The target is a thiol:disulfide interchange protein from Pseudomonadota, a type of protein that helps form or rearrange disulfide bonds.

Target sequence: MTKKFPLTNWSEKKAFTIKLGAVKKYHIAVFADPNCPWCKRFFEENTDKLNDLEIFVYLAPVLGEDSEKLAAEILSEKDPAAAWTDWVMNENRPKVKVTEEAKNTVEDNMELLEKLGIETVPAIYLADGEGPYGFMTAMELISKIEQEGGKEDEGKEPKEL

Starting nanobody sequence: AVQLQASGGGFVQPGGSLRLSCAASGFTFSRYAMGWFRQAPGKEREFVSAILAYSGTAYYADSVKGRFTISRDNSKNTVYLQMNSLRAEDTATYYCAAAHYRLSGNSDPSAYGYWGQGTQVTVSS

Structure prediction before any mutation:
Amino acid sequence: MTKKFPLTNWSEKKAFTIKLGAVKKYHIAVFADPNCPWCKRFFEENTDKLNDLEIFVYLAPVLGEDSEKLAAEILSEKDPAAAWTDWVMNENRPKVKVTEEAKNTVEDNMELLEKLGIETVPAIYLADGEGPYGFMTAMELISKIEQEGGKEDEGKEPKEL
Amino acid sequence: AVQLQASGGGFVQPGGSLRLSCAASGFTFSRYAMGWFRQAPGKEREFVSAILAYSGTAYYADSVKGRFTISRDNSKNTVYLQMNSLRAEDTATYYCAAAHYRLSGNSDPSAYGYWGQGTQVTVSS
Repeated sequence: MTKKFPLTNWSEKKAFTIKLGAVKKYHIAVFADPNCPWCKRFFEENTDKLNDLEIFVYLAPVLGEDSEKLAAEILSEKDPAAAWTDWVMNENRPKVKVTEEAKNTVEDNMELLEKLGIETVPAIYLADGEGPYGFMTAMELISKIEQEGGKEDEGKEPKEL
Repeated sequence: AVQLQASGGGFVQPGGSLRLSCAASGFTFSRYAMGWFRQAPGKEREFVSAILAYSGTAYYADSVKGRFTISRDNSKNTVYLQMNSLRAEDTATYYCAAAHYRLSGNSDPSAYGYWGQGTQVTVSS
């Protein structure tokens, strides 16, 4: 049985956010592993095609010890969203001491992933809690948000992204 | 060297109880989901139970729900299977297994990368 994971349950402390466009009209959450090729592809291909979207990124290192270390390094940066983007786009690994807070966040995200029954990454949730969805192109994501994502819009028409 | 050493099997009458243990070494136990599978002669290996690494969520095959309890003690690198109300059809070799990351499909043996040698459970009137 798939558990819903709605926006009201998303954590700005455990996730970092990537903001696309000037207005935060739509929200998604994504569980990702920093060494997962489909996770990296999702962010590479979609960030310049999407607007008015805030992405909550939960780093969940499911692929091994290097993923665990790298997730903790990204979360130890002052701006994890920038560190994540630099890693995805340029493969520049953070050069920081891993903090205990980052290690604890990784463990909490793995616990959350397990409680939600997530089997694969990327795992994408819409603001209404529907998901998880796997990899989607920008067009597929826009279509899903427009069908199911109107809960944040409160009567406004979704804008084409 | 990775080792999973299952123990606690034996001969027991129907309605009896046994507790299986699986001691792990050679890997970071707290990062692994642990599972129990069983195989009777002439039958396919079947899923019994699993326990996730981080949440501690337990899963059970329908045939054992309410009778078997899986647990883990990360300080001892050990997973347990408490088997109560045993029946003749529970007779099998019981294997413990470990998976580095957890899949919701706990019943698929291909998800498990490390396997123990097994311990025999015989339930006979």

The site on the target comprised helical residues Glu65, Glu68, Glu107, Met110, Glu111, Glu114 and Lys115, with loop residues Pro61 to Gly64, Glu119 and Thr120. Numbering is sequential along each chain and follows no antibody scheme.

The starting nanobody, which served as the first lead, met the target through Arg31 in CDR1, Leu52, Tyr54 and Ser55 in CDR2, and His100, Tyr101, Leu103 and Ser104 in CDR3. All structures and binding effects were computed rather than measured.

## Variant 1: Arg31Leu and Tyr101Phe

Arg31Leu with Tyr101Phe was predicted to impair binding relative to the start. Binder Arg31 had formed a salt bridge with target Glu68, while Tyr101 had rested against target Val62. The variant could not be placed reliably. Losing the charge, the hydroxyl or both may have been responsible.

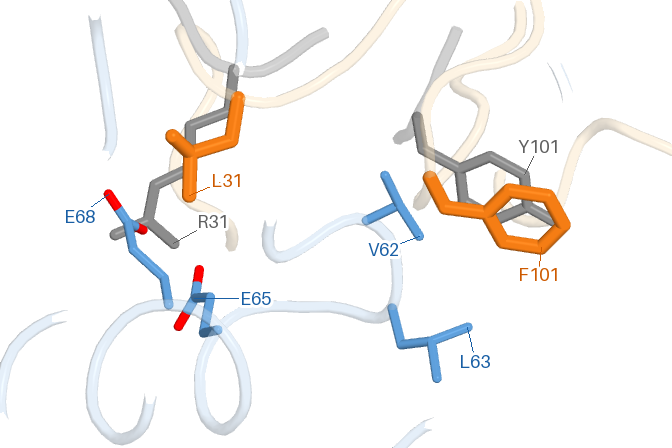
Tyr101Phe and Arg31Leu are shown near target Val62 and Glu68, with old side chains gray, new ones orange and target residues blue. These views use one predicted model apiece and draw its polar contacts as dashes; the discussion ignores those that don't recur across predictions.

## Variant 2: Ser104Gly

With Ser104Gly, the modelled interaction got stronger, and this variant became the current lead. Serine had leaned on target Glu119, which glycine only grazed. Binder Leu103 now lay against target Val62 and Thr120, and Tyr101 hydrogen-bonded to target Glu68. Glycine's small size and backbone freedom may have let CDR3 settle more favorably.

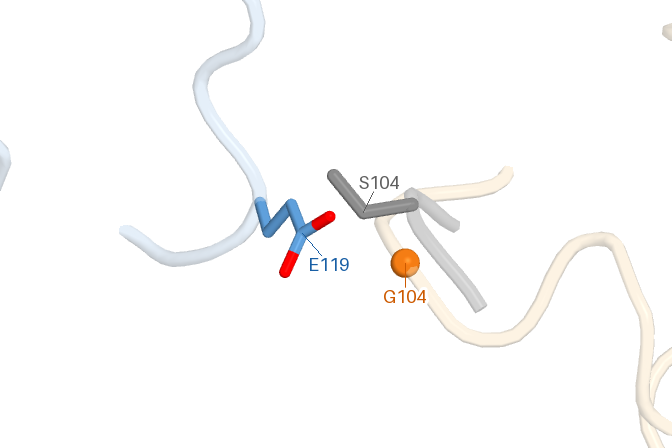
Ser104Gly is shown beside target Glu119, with the old binder laid onto the new pose.

## Variant 3: Ser55Gly and Leu103Trp

Adding Ser55Gly and Leu103Trp to the current lead was predicted to diminish binding sharply. Binder Ser55 had hydrogen-bonded to target Glu114, and Leu103 had sat against target Val62 and Thr120. No dependable arrangement emerged. Glycine removed a hydroxyl and tryptophan may have crowded the target loops, but their effects could not be separated.

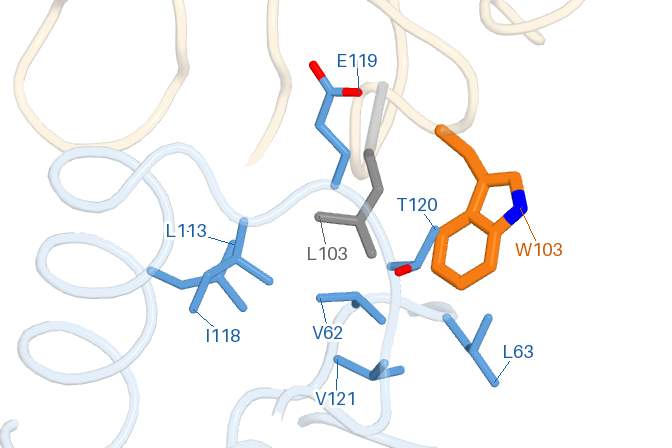
Leu103Trp is shown among target Val62, Leu63, Glu119 and Thr120.

## Variant 4: Tyr54Asp

Tyr54Asp made the modelled interaction much weaker. The CDR2 tyrosine had lain across target Met110, Glu111 and Glu114, with a backbone hydrogen bond to Glu114. The variant's contacts were uncertain, but aspartate probably gave up that broad packing while bringing a negative charge toward an acidic helix.

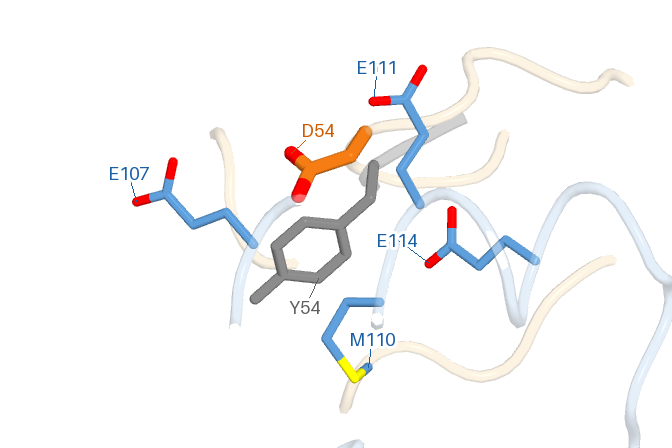
Tyr54Asp is overlaid on the earlier pose beside target Met110, Glu111 and Glu114.

## Variant 5: Arg31Lys and Ser55Met

Predicted binding fell steeply with Arg31Lys and Ser55Met. The original residues had engaged target Glu68 and Glu114, respectively, whereas the variant had no well-defined placement. Lysine kept the charge but lacked arginine's forked hydrogen-bonding group, and methionine replaced a small hydroxyl with nonpolar bulk. Either could have mattered.

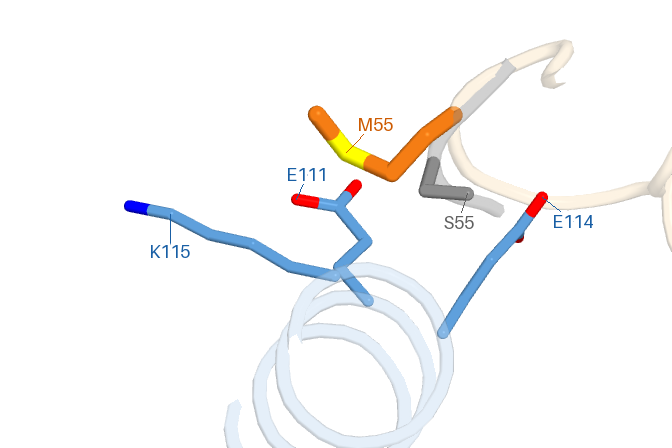
Ser55Met is shown near target Glu111, Glu114 and Lys115.

## Variant 6: Arg31Ser and Gly104Asp

Together, Arg31Ser and Gly104Asp were predicted to impair binding severely. No trustworthy complex was obtained. Serine could not reproduce the salt bridge to target Glu68, and aspartate put an acid where glycine had skimmed target Glu119. Both mutations made the binder more negative, which plausibly suited this glutamate-rich surface poorly.

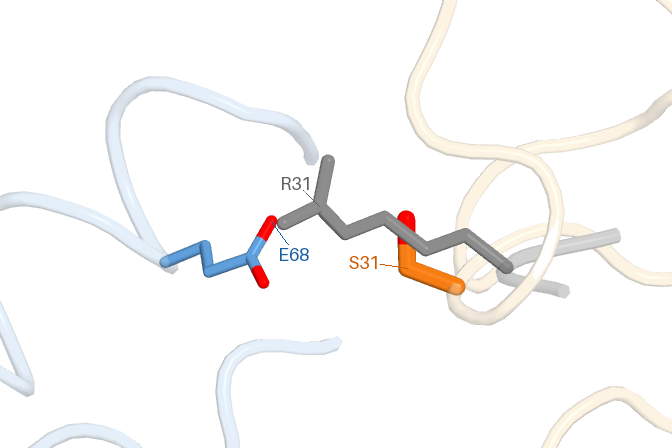
Arg31Ser is shown with target Glu68.

## Variant 7: Leu52Arg and Leu103His

Leu52Arg with Leu103His left predicted binding about unchanged, so the current lead was kept. The nanobody, however, sat differently. Leu52 had touched target Glu114, whereas Arg52 formed salt bridges with target Asp108 and Glu111, hydrogen-bonded to target Asn104 and rested on Glu107. Binder His103 lost leucine's contacts with target Val62 and Thr120 and only brushed Glu114. The new polar contacts may have roughly offset the lost packing.

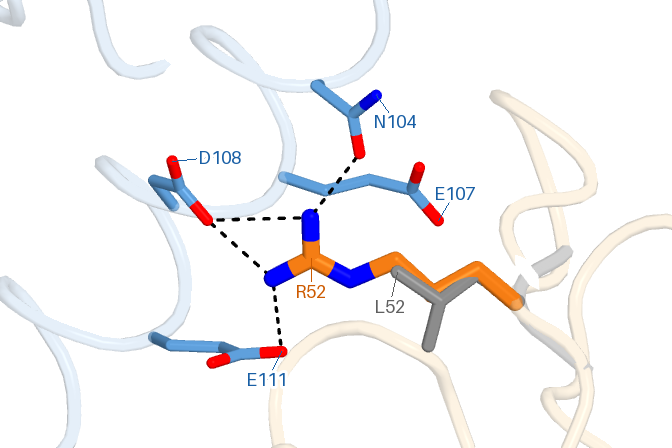
Leu52Arg is shown with target Asn104, Glu107, Asp108 and Glu111, with the old binder laid onto the new pose.

## Variant 8: Leu52Arg

On its own, Leu52Arg greatly weakened the modelled interaction. Leucine's packing against target Glu114 gave way to no reliable contacts, so a nearby acid was not enough to make arginine favorable. The preceding variant differed only in carrying His103, suggesting that its alternative pose depended on both mutations.

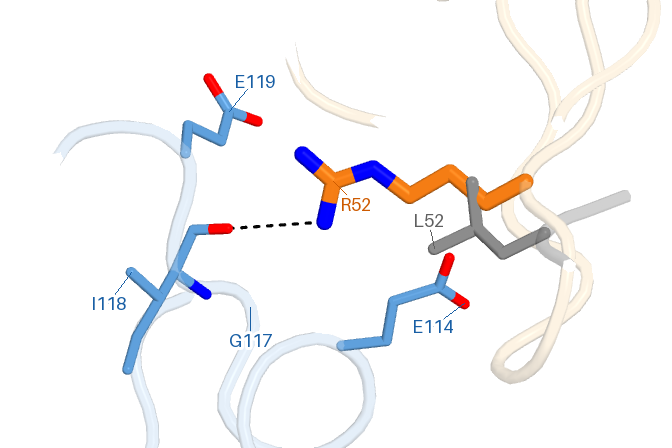
Leu52Arg is shown near target Glu114 and Glu119.

## Variant 9: Tyr54Trp and Tyr101Trp

Tyr54Trp and Tyr101Trp brought a large drop in predicted binding. Binder Tyr54 had covered target Met110, Glu111 and Glu114, while Tyr101 had met target Val62, Gly64 and Glu65 and hydrogen-bonded to Glu68. The variant's position was unresolved. Although also aromatic, tryptophan is larger and lacks the hydroxyl, so it may have fitted poorly at either position.

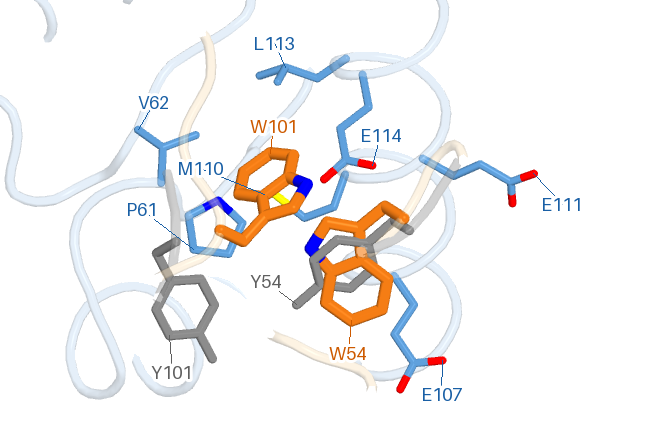
Tyr54Trp and Tyr101Trp are overlaid on the earlier pose near target Val62, Met110 and Glu114.

## Variant 10: Ser55Tyr and Leu103Lys

The modelled interaction became far weaker with Ser55Tyr and Leu103Lys, and no convincing pose remained. Tyrosine may have been too bulky where serine had hydrogen-bonded to target Glu114. Lysine, meanwhile, brought a charge to leucine's place against target Val62 and Thr120, where shedding water could have been costly.

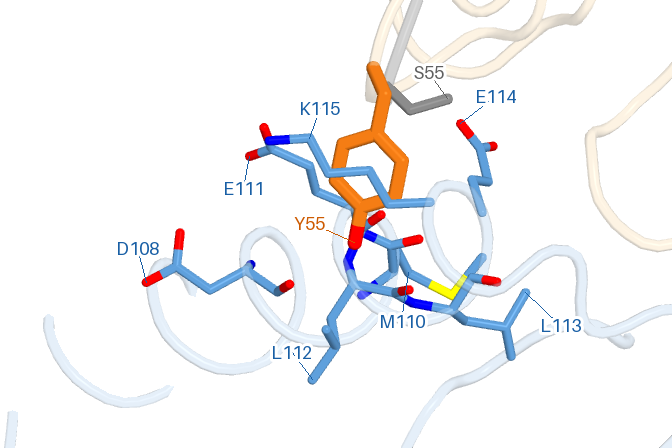
Ser55Tyr is overlaid on the earlier pose beside target Glu111, Glu114 and Lys115.

## Variant 11: Tyr54Asn

Tyr54Asn was predicted to diminish binding greatly, leaving the nanobody without a clear placement. Asparagine resembles aspartate in size but is neutral, so charge repulsion could not explain both results. The likelier shared cause was loss of the ring that had spanned target Met110, Glu111 and Glu114.

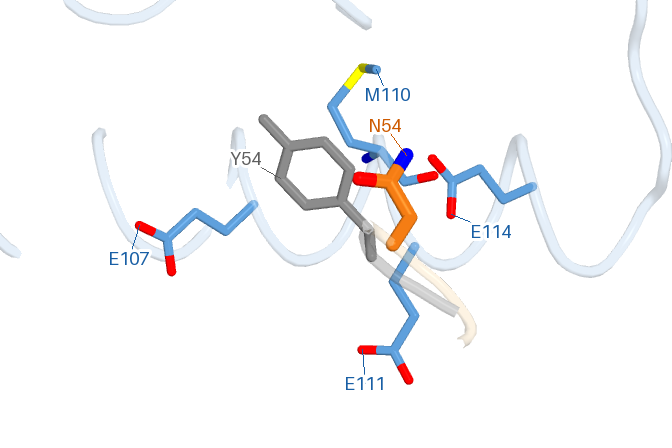
Tyr54Asn is overlaid on the earlier pose near target Met110, Glu111 and Glu114.

## Variant 12: Arg31His and His100Arg

Arg31His with His100Arg was predicted to boost binding greatly, and both joined Gly104 in the current lead. Binder His100 had rested on target Glu65, whereas Arg100 formed salt bridges with Glu68 and Glu107 and lay against Met110. At binder position 31, the salt bridge to target Glu68 gave way to packing and a hydrogen bond with Glu107.

Elsewhere, binder Ala53 gained a backbone hydrogen bond to target Glu114, Tyr54 a hydrogen bond to target Glu107, and Tyr101 packing against target Glu68. Arginine's reach and charge may have tied the two acidic stretches together, although neither mutation was tested alone.

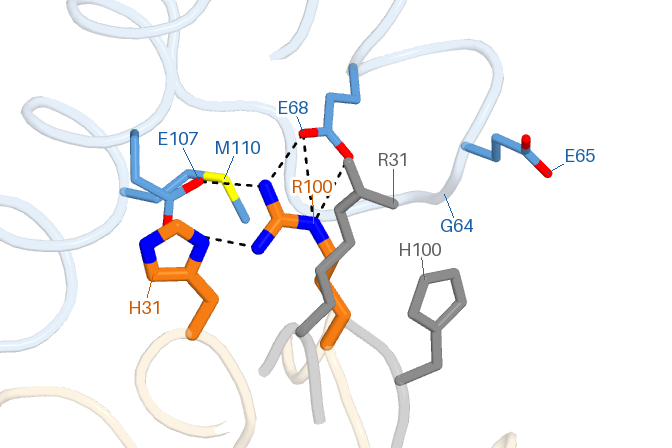
His100Arg and Arg31His are shown with target Glu65, Glu68, Glu107 and Met110.

## Variant 13: His31Arg and Ala53Arg

His31Arg and Ala53Arg weakened the modelled interaction relative to the new lead. Binder Arg31 replaced histidine's hydrogen bond to target Glu107 with a salt bridge. In CDR2, Arg53 kept the backbone hydrogen bond to target Glu114 and added a salt bridge there. These seemingly favorable contacts did not explain the decline.

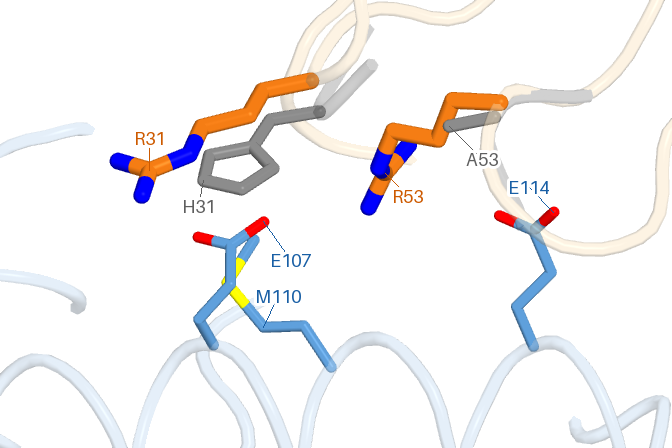
His31Arg and Ala53Arg are shown with target Glu107, Met110 and Glu114.

## Variant 14: Arg102Gln and Leu103Ile

Combining Arg102Gln and Leu103Ile was predicted to impair binding heavily. In the current lead's CDR3, Arg102 formed a salt bridge with target Glu114, and Leu103 now nestled against target Leu63. The variant could not be positioned with confidence. Glutamine removed the charge and isoleucine moved the side-chain branch toward the backbone, so either may have disturbed the fit.

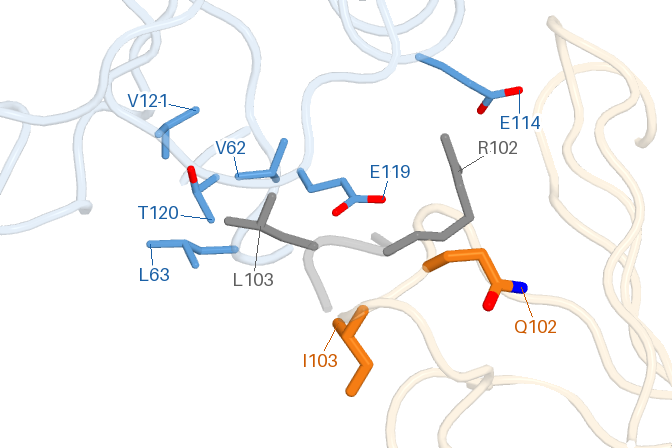
Leu103Ile and Arg102Gln are overlaid on the earlier pose near target Leu63 and Glu114.

## Variant 15: Leu52Arg and Leu103Val

With Leu52Arg and Leu103Val, the modelled interaction got much weaker. The leucines had contacted target Glu114 and Leu63, respectively, and no credible arrangement replaced theirs. Arg52 alone had been unfavorable in an earlier lead, though valine's shorter reach may also have contributed.

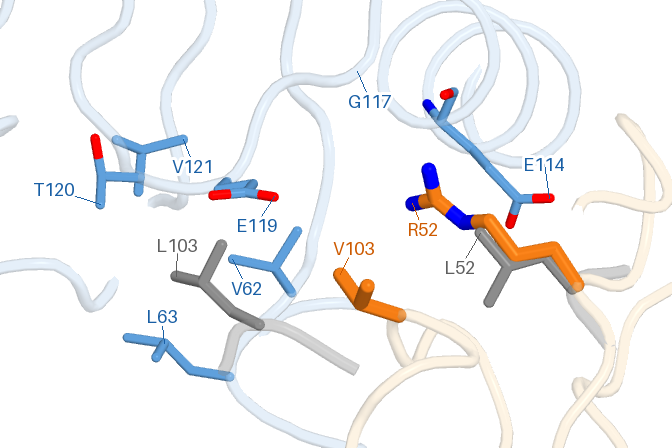
Leu52Arg and Leu103Val are overlaid on the earlier pose near target Leu63, Glu114 and Thr120.

## Variant 16: Leu103Ala

Leu103Ala was predicted to diminish binding steeply, and its contacts could not be assigned reliably. Alanine removed most of the side chain that had met target Leu63. This single mutation suggested that nonpolar bulk at binder position 103 helped hold the current lead in place.

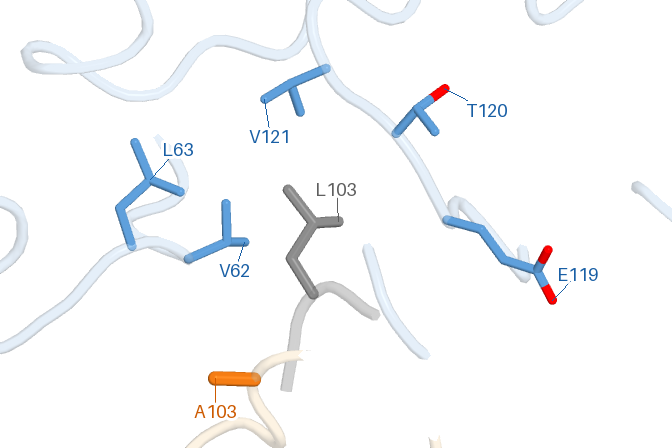
Leu103Ala is overlaid on the earlier pose beside target Val62, Leu63 and Thr120.

## What the target wants from a binder

The best design overall was variant 12, carrying Arg31His, His100Arg and Ser104Gly. Its predicted binding was far stronger than the start's, and its interface was modelled with moderate confidence.

Final sequence: AVQLQASGGGFVQPGGSLRLSCAASGFTFSHYAMGWFRQAPGKEREFVSAILAYSGTAYYADSVKGRFTISRDNSKNTVYLQMNSLRAEDTATYYCAAARYRLGGNSDPSAYGYWGQGTQVTVSS

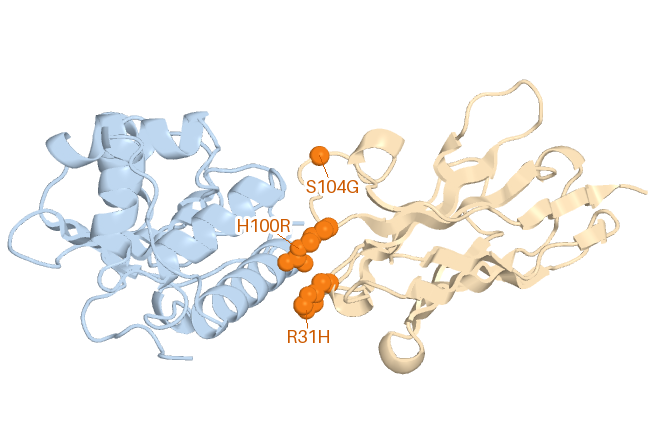
The final complex is shown with the target pale blue, the binder pale orange and side chains that differ from the start as orange spheres.

The predictions favor well-placed positive charge in CDR3, with Arg100 between target Glu68 and Glu107 and Arg102 beside target Glu114. They pair Arg100 with hydrogen-bonding His31, and favor Tyr101 across target Val62 and Glu68, nonpolar Leu103 against target Leu63, and glycine at binder position 104. In CDR2, they favor Tyr54's ring along the target helix, with Leu52 and the small Ala53 and Ser55 around target Glu114. Support is most direct at binder positions 52, 54, 103 and 104, where single mutations were tested.

The predictions argue against shrinking binder Tyr54 or Leu103 and, less directly, against enlarging Ser55 or replacing both interface tyrosines with tryptophan. They also discourage adding arginine wherever an acid is near: even on this acidic site, charge appeared to help only when its position suited the surrounding packing.